The target is the SUKH-3 immunity protein from Cyanophyceae.

Target sequence: MAVFSEETTTLLYHAEWHESWNIDTTEYKEVLESEGYSIYPTVMNFLSSFGGLHVKYPHKRVPRLEDDFHFNVPEAVANIYPERVKDYSDRVGVPLCIIGESNRVHMVLMMAPEGKVYAGYDEFMVFVGDSGVDAIEALCSGRDLVEIPFIESDG

Starting minibinder sequence: MTIAELLARPDSEPLTDAEVRLFEDDPRFYRAEPIPEPDDDPNHIPIAYVNAIGGAARIVRVPRRAR

Backbone model:
């Protein structure tokens, strides 16, 4: 059973998500493969349950600010080069797959084969959560995230 | 001058263009406009530079575009 706090559950319902949310992920799979991403069962299971969702929520620390995240894969893929995602993958040692965007389209959201979620923009990268569900909770609740250090290479 | 030093200054102190660029050049920060209120100064808009890790922000008030 997915374990969301009451606050997160309320935000998901406001975004019209429900526990039976289940989308056809055929288009998402095709877009990801066309860009060279590997497709994992964890990613496809997550996208089936949350794909297309767009959650808006009040920022926990900035008054009158609305933040957001979404899992519209074609939009996210269009906003980042696969070469940049490869750099993030190298930093964490596993091949990452795009699942969405967060922070007013500032960050791309990516999922590892085991389900961990990361976010990145330029050379900045963070760990978001141990799973897609945990990442949704972290974003909605304003959890302080852990930065993944940039590894400088010669060259 | 570092972003940490700028975050410690009161939001009422204006930032120079160079100081604003420190936020704009830092990939940890993203720019956002807070939701306006009816009694906001009509000649300025607030711009927030928000740390995507979840922590700090700095609000800058910029002149509204002239006509």
């Amino acid at each position: 059973m997915a374990v969301f706090s009451e606050e997160t559950t309320t935000l998901l319902y406001h975004a019209e998500w429900h526990e039976s949310w289940n989308i056809d992920t055929t288009e998402y799979k095709e877009v990801l493969e066309s860009e060279g991403y590997s497709i994992y069962p964890t990613v496809m299971n997550f996208l089936s349950s949350f794909g297309g969702l767009h959650v808006k929520y009040p920022h926990k620390r900035v008054p009158r600010l609305e933040d957001d995240f979404h899992f519209n894969v074609p939009e996210a893929v269009a906003n980042i080069y696969p070469e940049r995602v490869k750099d993030y993958s190298d930093r964490v040692g596993v091949p990452l797959c795009i699942i969405g965007e967060s922070n007013r389209v500032h960050m791309v959201l990516m999922m590892a084969p085991e389900g961990k979620v990361y976010a990145g923009y330029d050379e900045f990268m963070v760990f978001v959560g141990d799973s897609g569900v945990d990442a949704i909770e972290a974003l909605c609740s304003g959890r302080d995230l852990v930065e993944i250090p940039f590894i400088e290479s010669d060259g | 001058m570092t972003i940490a030093e700028l975050l410690a200054r009161p939001d009422s102190e204006p930032l120079t263009d160079a100081e604003v660029r420190l936020f704009e050049d830092d990939p940890r920060f993203y720019r956002a406009e807070p939701i306006p209120e009816p009694d906001d100064d009509p000649n300025h808009i607030p711009i927030a530079y928000v740390n995507a890790i979840g922590g700090a922000a700095r609000i800058v008030r910029v002149p509204r575009r002239a006509r």

All structures here are computed, so every effect on binding is a prediction rather than a measurement.

## G55->A

Q: The starting design is our baseline until a variant beats it. Its G55, in the third strand, grazes target R61 and D144. Is the G55->A variant worth pursuing for binding?

A: No, it is predicted to bind far worse, and it has no reliable placement on the target. The position may need glycine's tiny size or backbone freedom.

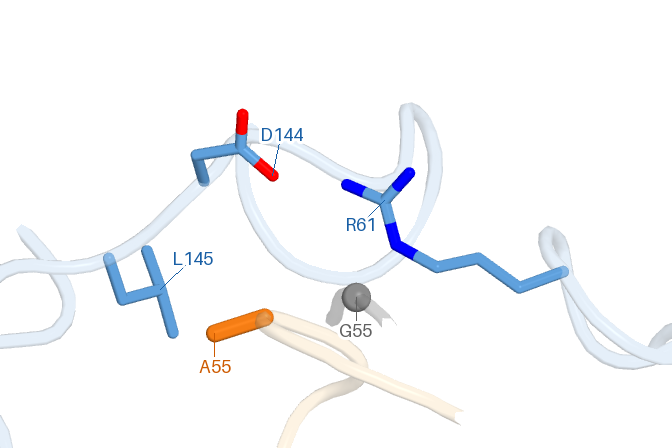
G55->A near target R61, D144 and L145, with the old side chain gray, the new one orange and target residues blue. Each close-up shows one of several predicted models, with close polar atoms joined by dashes; some don't hold up in repeat predictions, and the text doesn't count them.

## A52->P

Q: Binder loop residue A52 rests against target M107 and F124. Would the binder bind better or worse after A52->P?

A: Worse, by prediction. No convincing complex emerges, possibly because proline's ring forces the loop out of shape.

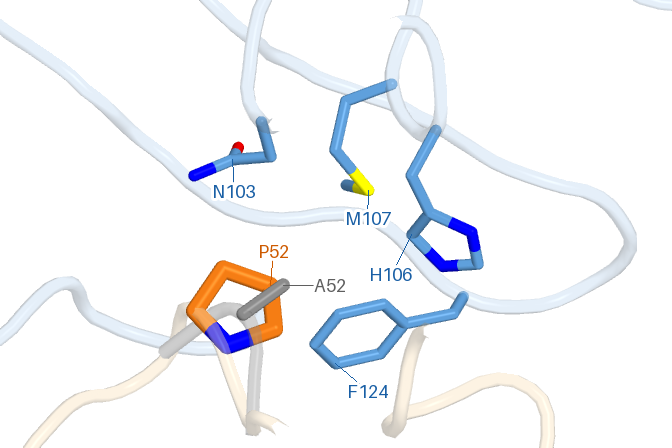
A52->P beside target N103, H106, M107 and F124.

## Y30->F

Q: In the binder's first strand, Y30 hydrogen-bonds to target D67 and lies against N103, R104 and H106. Does Y30->F hurt binding?

A: Yes, it hurts predicted binding badly and leaves the binder's position uncertain. Phenylalanine lacks only the hydroxyl, which suggests that the bond to target D67 is an important anchor.

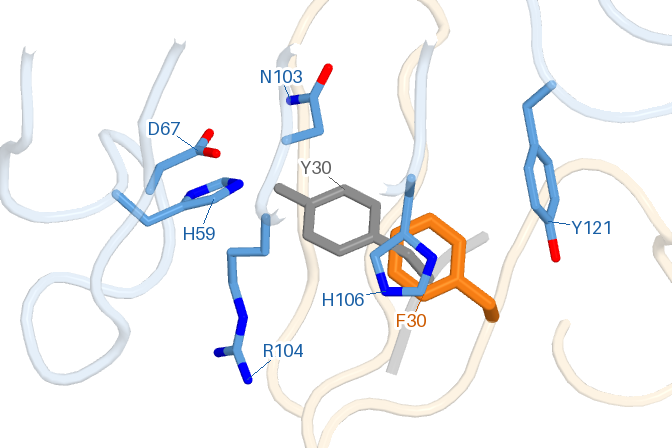
Y30->F among target D67, N103, R104 and H106.

## P34->A

Q: Binder loop residue P34 leans on target R64. True or false: P34->A would cost the binder some of its binding.

A: False; predicted binding is retained, and the baseline stays. Alanine still meets target R64, so the proline ring seems dispensable. Elsewhere, binder I53 and A57 pick up target V126 and V62, while binder A32 and A52 lose target L65 and M107.

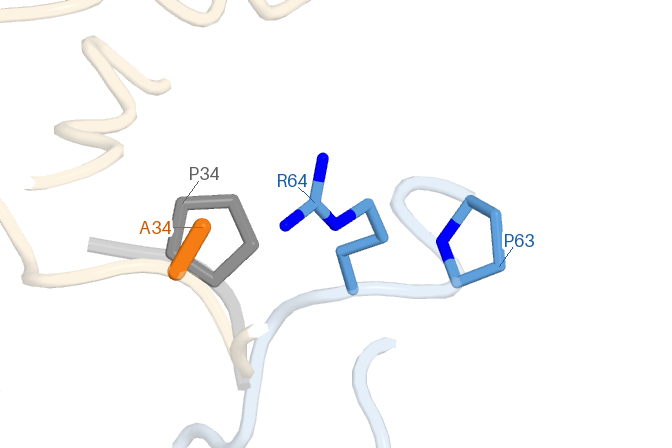
P34->A next to target P63 and R64.

## E37->D

Q: E37, in the same binder loop, also lies against target R64. Is E37->D worth pursuing?

A: No, it is expected to bind worse, and its bound arrangement is unclear. Aspartate keeps the negative charge but is a carbon shorter, so reach toward the arginine may matter.

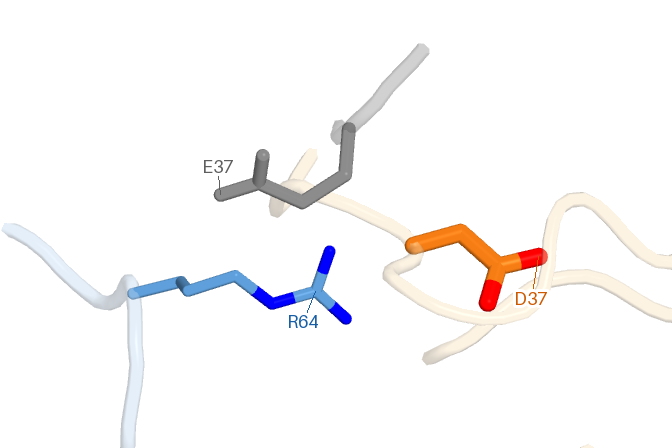
E37->D near target R64, with the variant overlaid on the baseline's pose.

## P36->L

Q: Binder loop residue P36 only brushes target R64. Would binding be better or worse after P36->L?

A: Far worse, according to the prediction, with no dependable docking. Since this proline makes so little contact, its job may be to shape the loop for its neighbors.

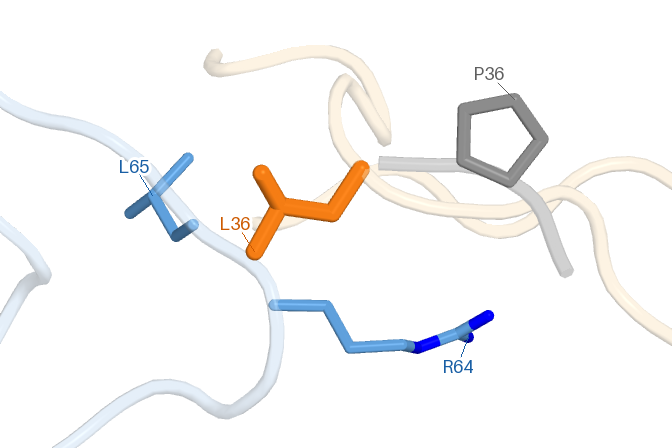
P36->L overlaid on the baseline's pose, beside target R64 and L65.

## P34->L

Q: Back at binder P34, the ring's partner is target R64. Does P34->L hurt binding?

A: No, it is predicted to help, and this variant becomes the baseline. Leucine keeps target R64 and reaches L65, although binder A32 loses its own contact there. The longer hydrophobic side chain probably covers surface that proline and alanine cannot.

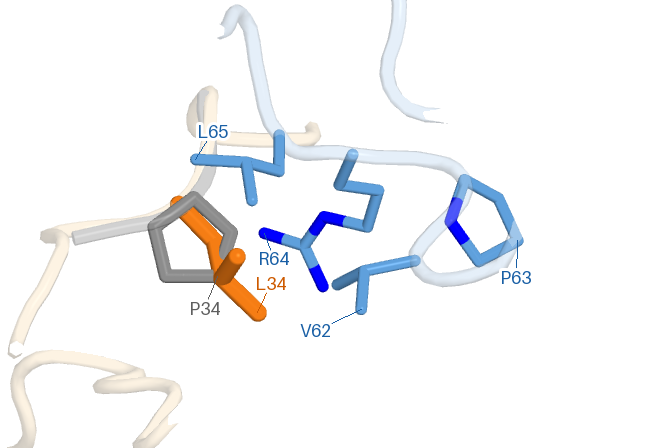
P34->L alongside target V62, P63, R64 and L65.

## Y30->K

Q: In this baseline, binder Y30 still hydrogen-bonds to target D67 and nestles against N103, R104 and H106. True or false: Y30->K would cost some binding.

A: True, predicted binding falls steeply, and the binder cannot be placed with confidence. Lysine could in principle pair with an aspartate, but charge apparently cannot replace a hydroxyl held on a flat ring.

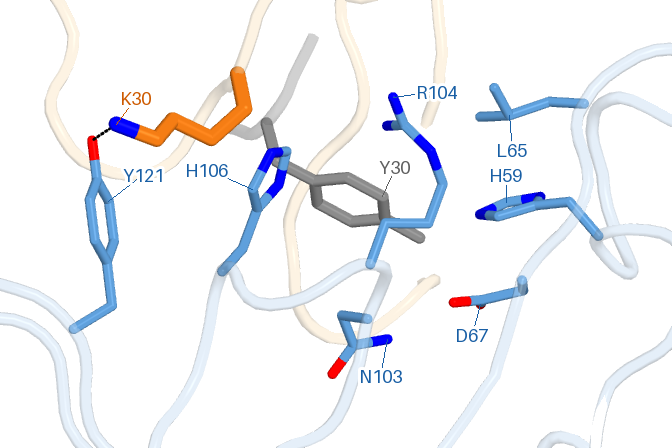
Y30->K among target D67, N103, R104 and H106.

## I53->K

Q: Binder loop residue I53 touches target F124, V126, L145 and E147, and its backbone hydrogen-bonds to that of L145. Is I53->K worth pursuing?

A: Yes, it is predicted to bind better, and the edit joins the baseline. Lysine gives up target F124 but keeps the rest, including the backbone bond. Its carbon chain likely suits the hydrophobic patch while its positive tip complements nearby acidic residues.

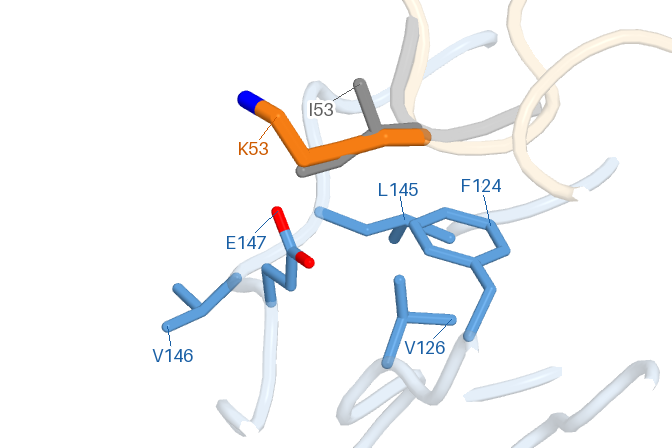
I53->K facing target F124, V126, L145 and E147.

## F29->H

Q: F29, in the binder's first strand, scarcely reaches target H106. Would the binder bind better or worse after F29->H?

A: Much worse, the prediction says. Histidine only skims target Y121, and binder P27 loses its backbone hydrogen bond to target H106 and its packing with Y121 and F124. Binder A32, L34 and A52 gain contacts, apparently without compensating. Phenylalanine may hold the neighboring loop in place.

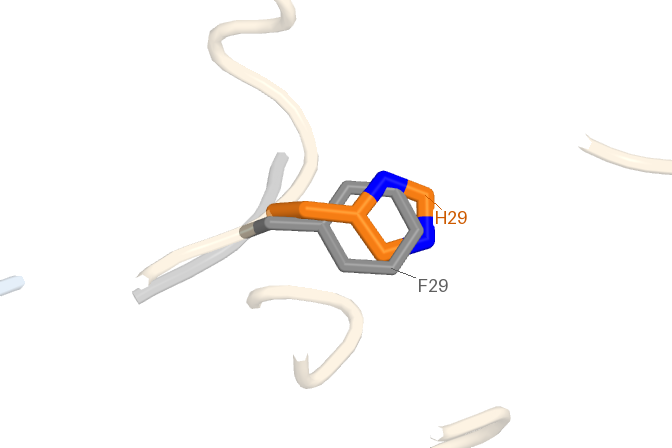
F29->H, with no target residue near enough to be drawn.

## K53->R

Q: Binder K53 lies along target V126, L145 and E147, with a backbone bond to L145. Does K53->R hurt binding?

A: No, computed binding is essentially unchanged, so lysine stays. Arginine trades target E147 for F124 and adds a hydrogen bond to the L145 backbone. Either long, positive side chain seems to serve.

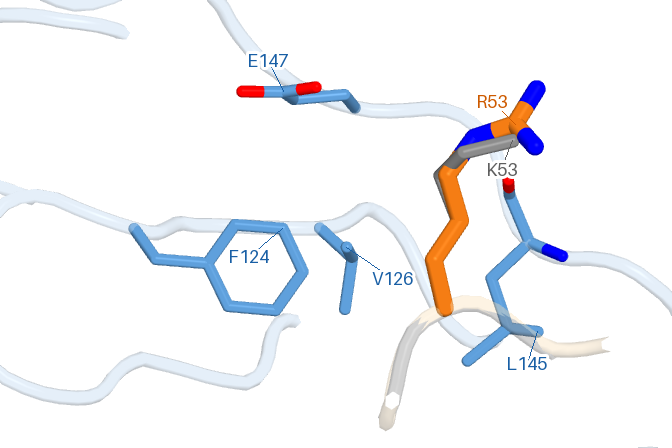
K53->R beside target F124, V126, L145 and E147.

## R28->E

Q: Binder loop residue R28 rests on target F124. True or false: R28->E would cost some binding.

A: False; predicted binding holds about level, and the baseline keeps arginine. Glutamate still touches target F124 but sits near the like-charged E147. Binder K53 now forms a salt bridge with target E147, which may offset the repulsion.

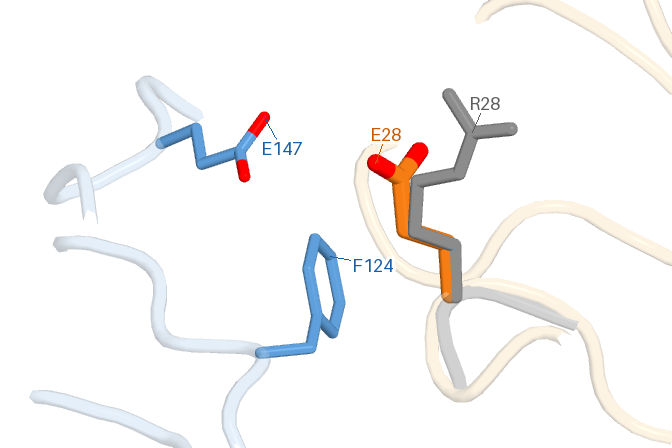
R28->E near target F124 and E147.

## R28->W

Q: R28->W puts a large aromatic ring where the binder's arginine meets target F124. Is this variant worth pursuing?

A: No, its predicted binding is far worse, with no trustworthy fit to the target. Arginine and glutamate are both flexible and polar, so tryptophan's rigid bulk may be the problem.

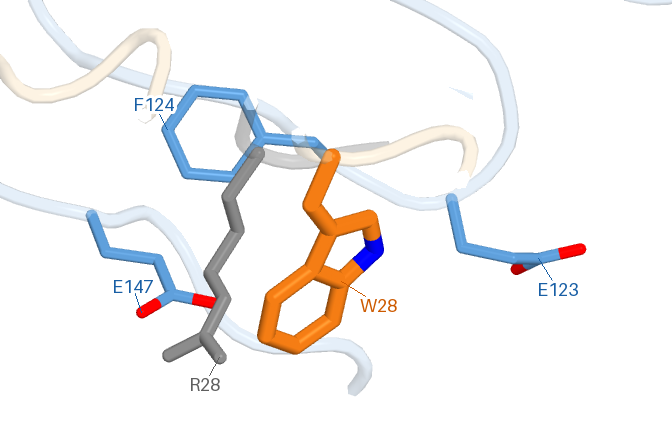
R28->W near target E123, F124 and E147.

## G54->N

Q: In the current baseline, binder loop residue G54 makes only glancing contact with target D144. Would binding be better or worse after G54->N?

A: Better, by prediction, and the edit is carried forward. Binder N54 makes a backbone hydrogen bond to target R61, as glycine does in the starting design. Binder K53 also gains a salt bridge to target D144 and a hydrogen bond to the L145 backbone. Asparagine may steady the loop in a shape that favors these bonds.

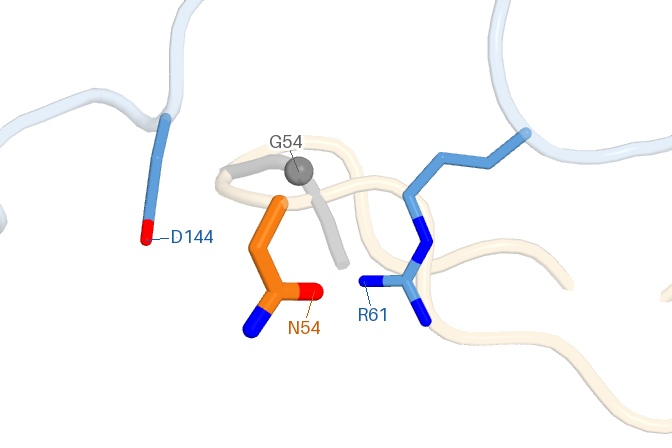
G54->N with target R61 and D144.

## A52->N

Q: Binder A52 now rests against target M107 alone. Does A52->N hurt binding?

A: Yes, modelled binding suffers greatly. Asparagine keeps target M107 and hydrogen-bonds to N103 and H106, but binder Y30, V50 and K53 lose packing with target D67, L65 and V126, respectively. Accommodating the larger polar group probably disturbs the surrounding fit.

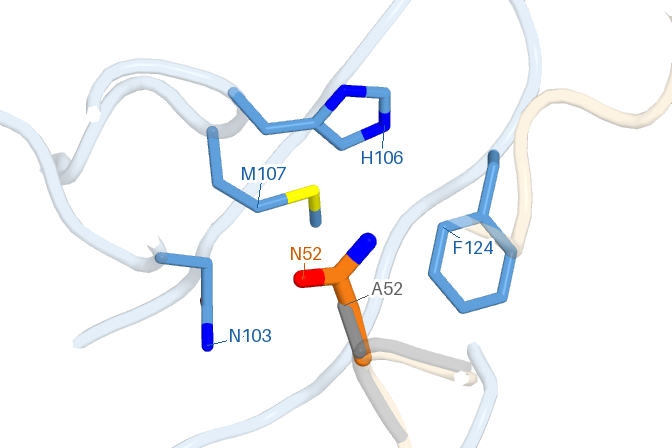
A52->N among target N103, H106, M107 and F124.

## I35->P

Q: Binder loop residue I35 holds target R64 through packing and backbone hydrogen bonding. True or false: I35->P would cost some binding.

A: False; binding is expected to stay similar, and isoleucine remains in the baseline. Proline loses the backbone-to-backbone bond but still touches and hydrogen-bonds to target R64, which may be enough. Binder V50 slips off target V62 and L65, while binder N54 gains target D144.

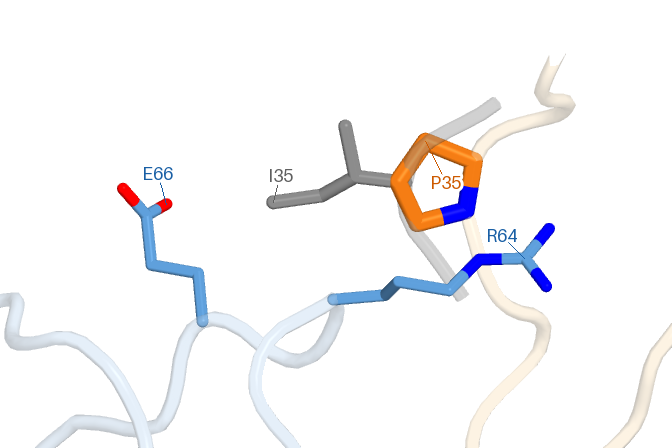
I35->P beside target R64 and E66.

## L34->H

Q: Binder L34 lies across target R64 and L65. Is L34->H worth pursuing?

A: No, it is predicted to bind worse. Histidine merely grazes target V62 and R64. Binder I35 loses its backbone-to-backbone bond with target R64, binder D40 loses its salt bridge to that arginine, and binder V50 leaves target L65. A polar ring seems to seat this loop less well than leucine.

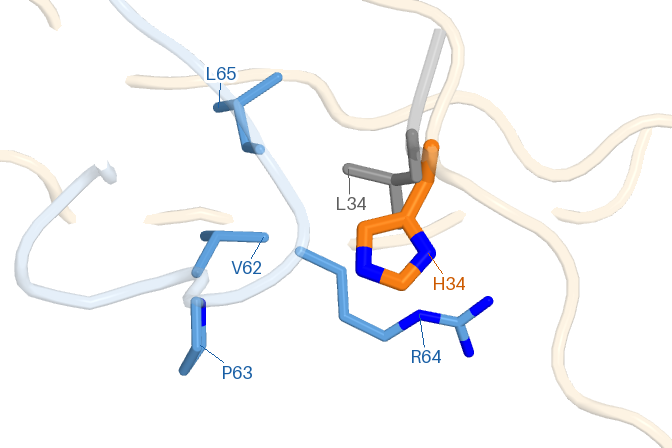
L34->H alongside target V62, P63, R64 and L65.

## A52->M

Q: Binder A52 offers target M107 just a methyl group. Would the binder bind better or worse after A52->M?

A: Worse, the prediction suggests. Methionine reaches target N103, M107, F124, V126 and L145, while binder K53 loses target V126. The extra contact may amount to crowding at a site suited to a small residue.

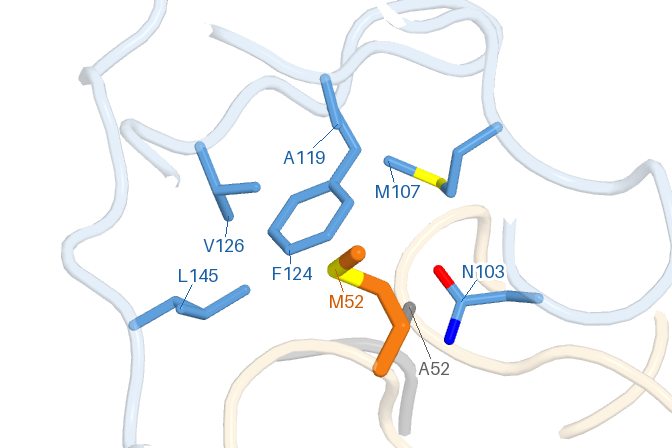
A52->M among target N103, M107, F124, V126 and L145.

## G55->E

Q: Binder G55 sits just within reach of target H59, R61 and V62. Does G55->E hurt binding?

A: Yes, predicted binding drops sharply, and no well-defined complex results. Glutamate might seem a good partner for target R61, but alanine also fares badly here, suggesting that any side chain is hard to accommodate.

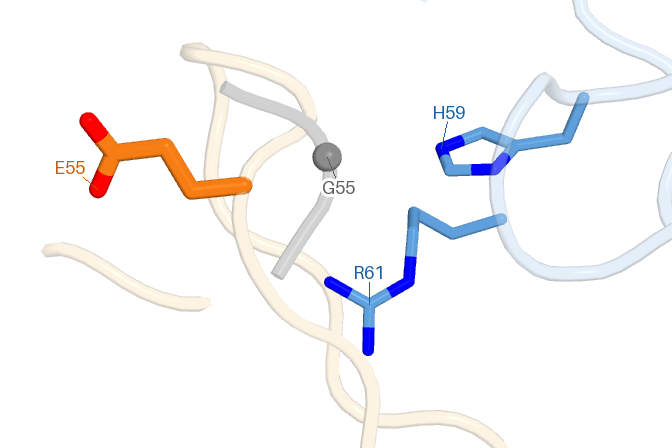
G55->E near target H59 and R61.

## The best design

The best design combines P34->L, I53->K and G54->N. Its interface is confidently modelled, and it is predicted to bind far better than the start.

Final sequence: MTIAELLARPDSEPLTDAEVRLFEDDPRFYRAELIPEPDDDPNHIPIAYVNAKNGAARIVRVPRRAR

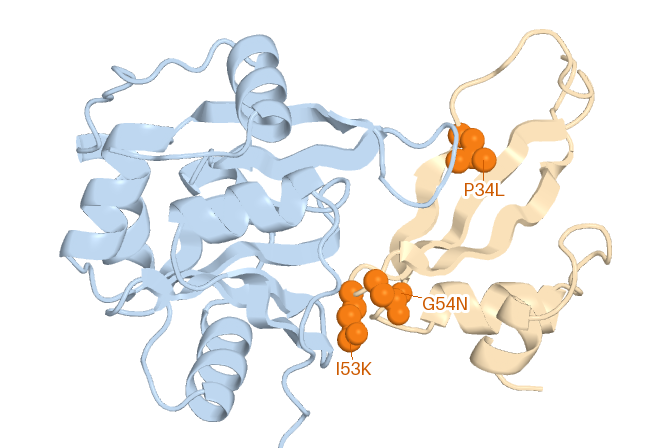
The whole final complex, with the target pale blue, the binder pale orange and side chains that differ from the start as orange spheres.

## What this target wants

The predictions favor a tyrosine at binder position 30, bonding to target D67 and lying against N103, R104 and H106. Phenylalanine and lysine are both poor substitutes. Nearby, binder F29 seems to support P27 against the target, while position 28 accepts arginine or glutamate but not tryptophan.

Around target R64 and L65, they favor a hydrophobic leucine at binder position 34 over proline, alanine or histidine. The binder's I35 backbone hydrogen-bonds to target R64, and binder E37 and D40 form salt bridges with it. Position 35 tolerates proline, but shortening E37 or swapping P36 for leucine is disfavored.

Binder V50 supplies hydrophobic contact with target H59, V62 and L65. Beyond it, the predictions favor a small alanine at binder position 52, a long positive side chain at 53 near target D144, L145 and E147, asparagine at 54 and glycine at 55. They argue against proline at 52 and against added bulk at 52 or 55, even when a larger residue makes new contacts.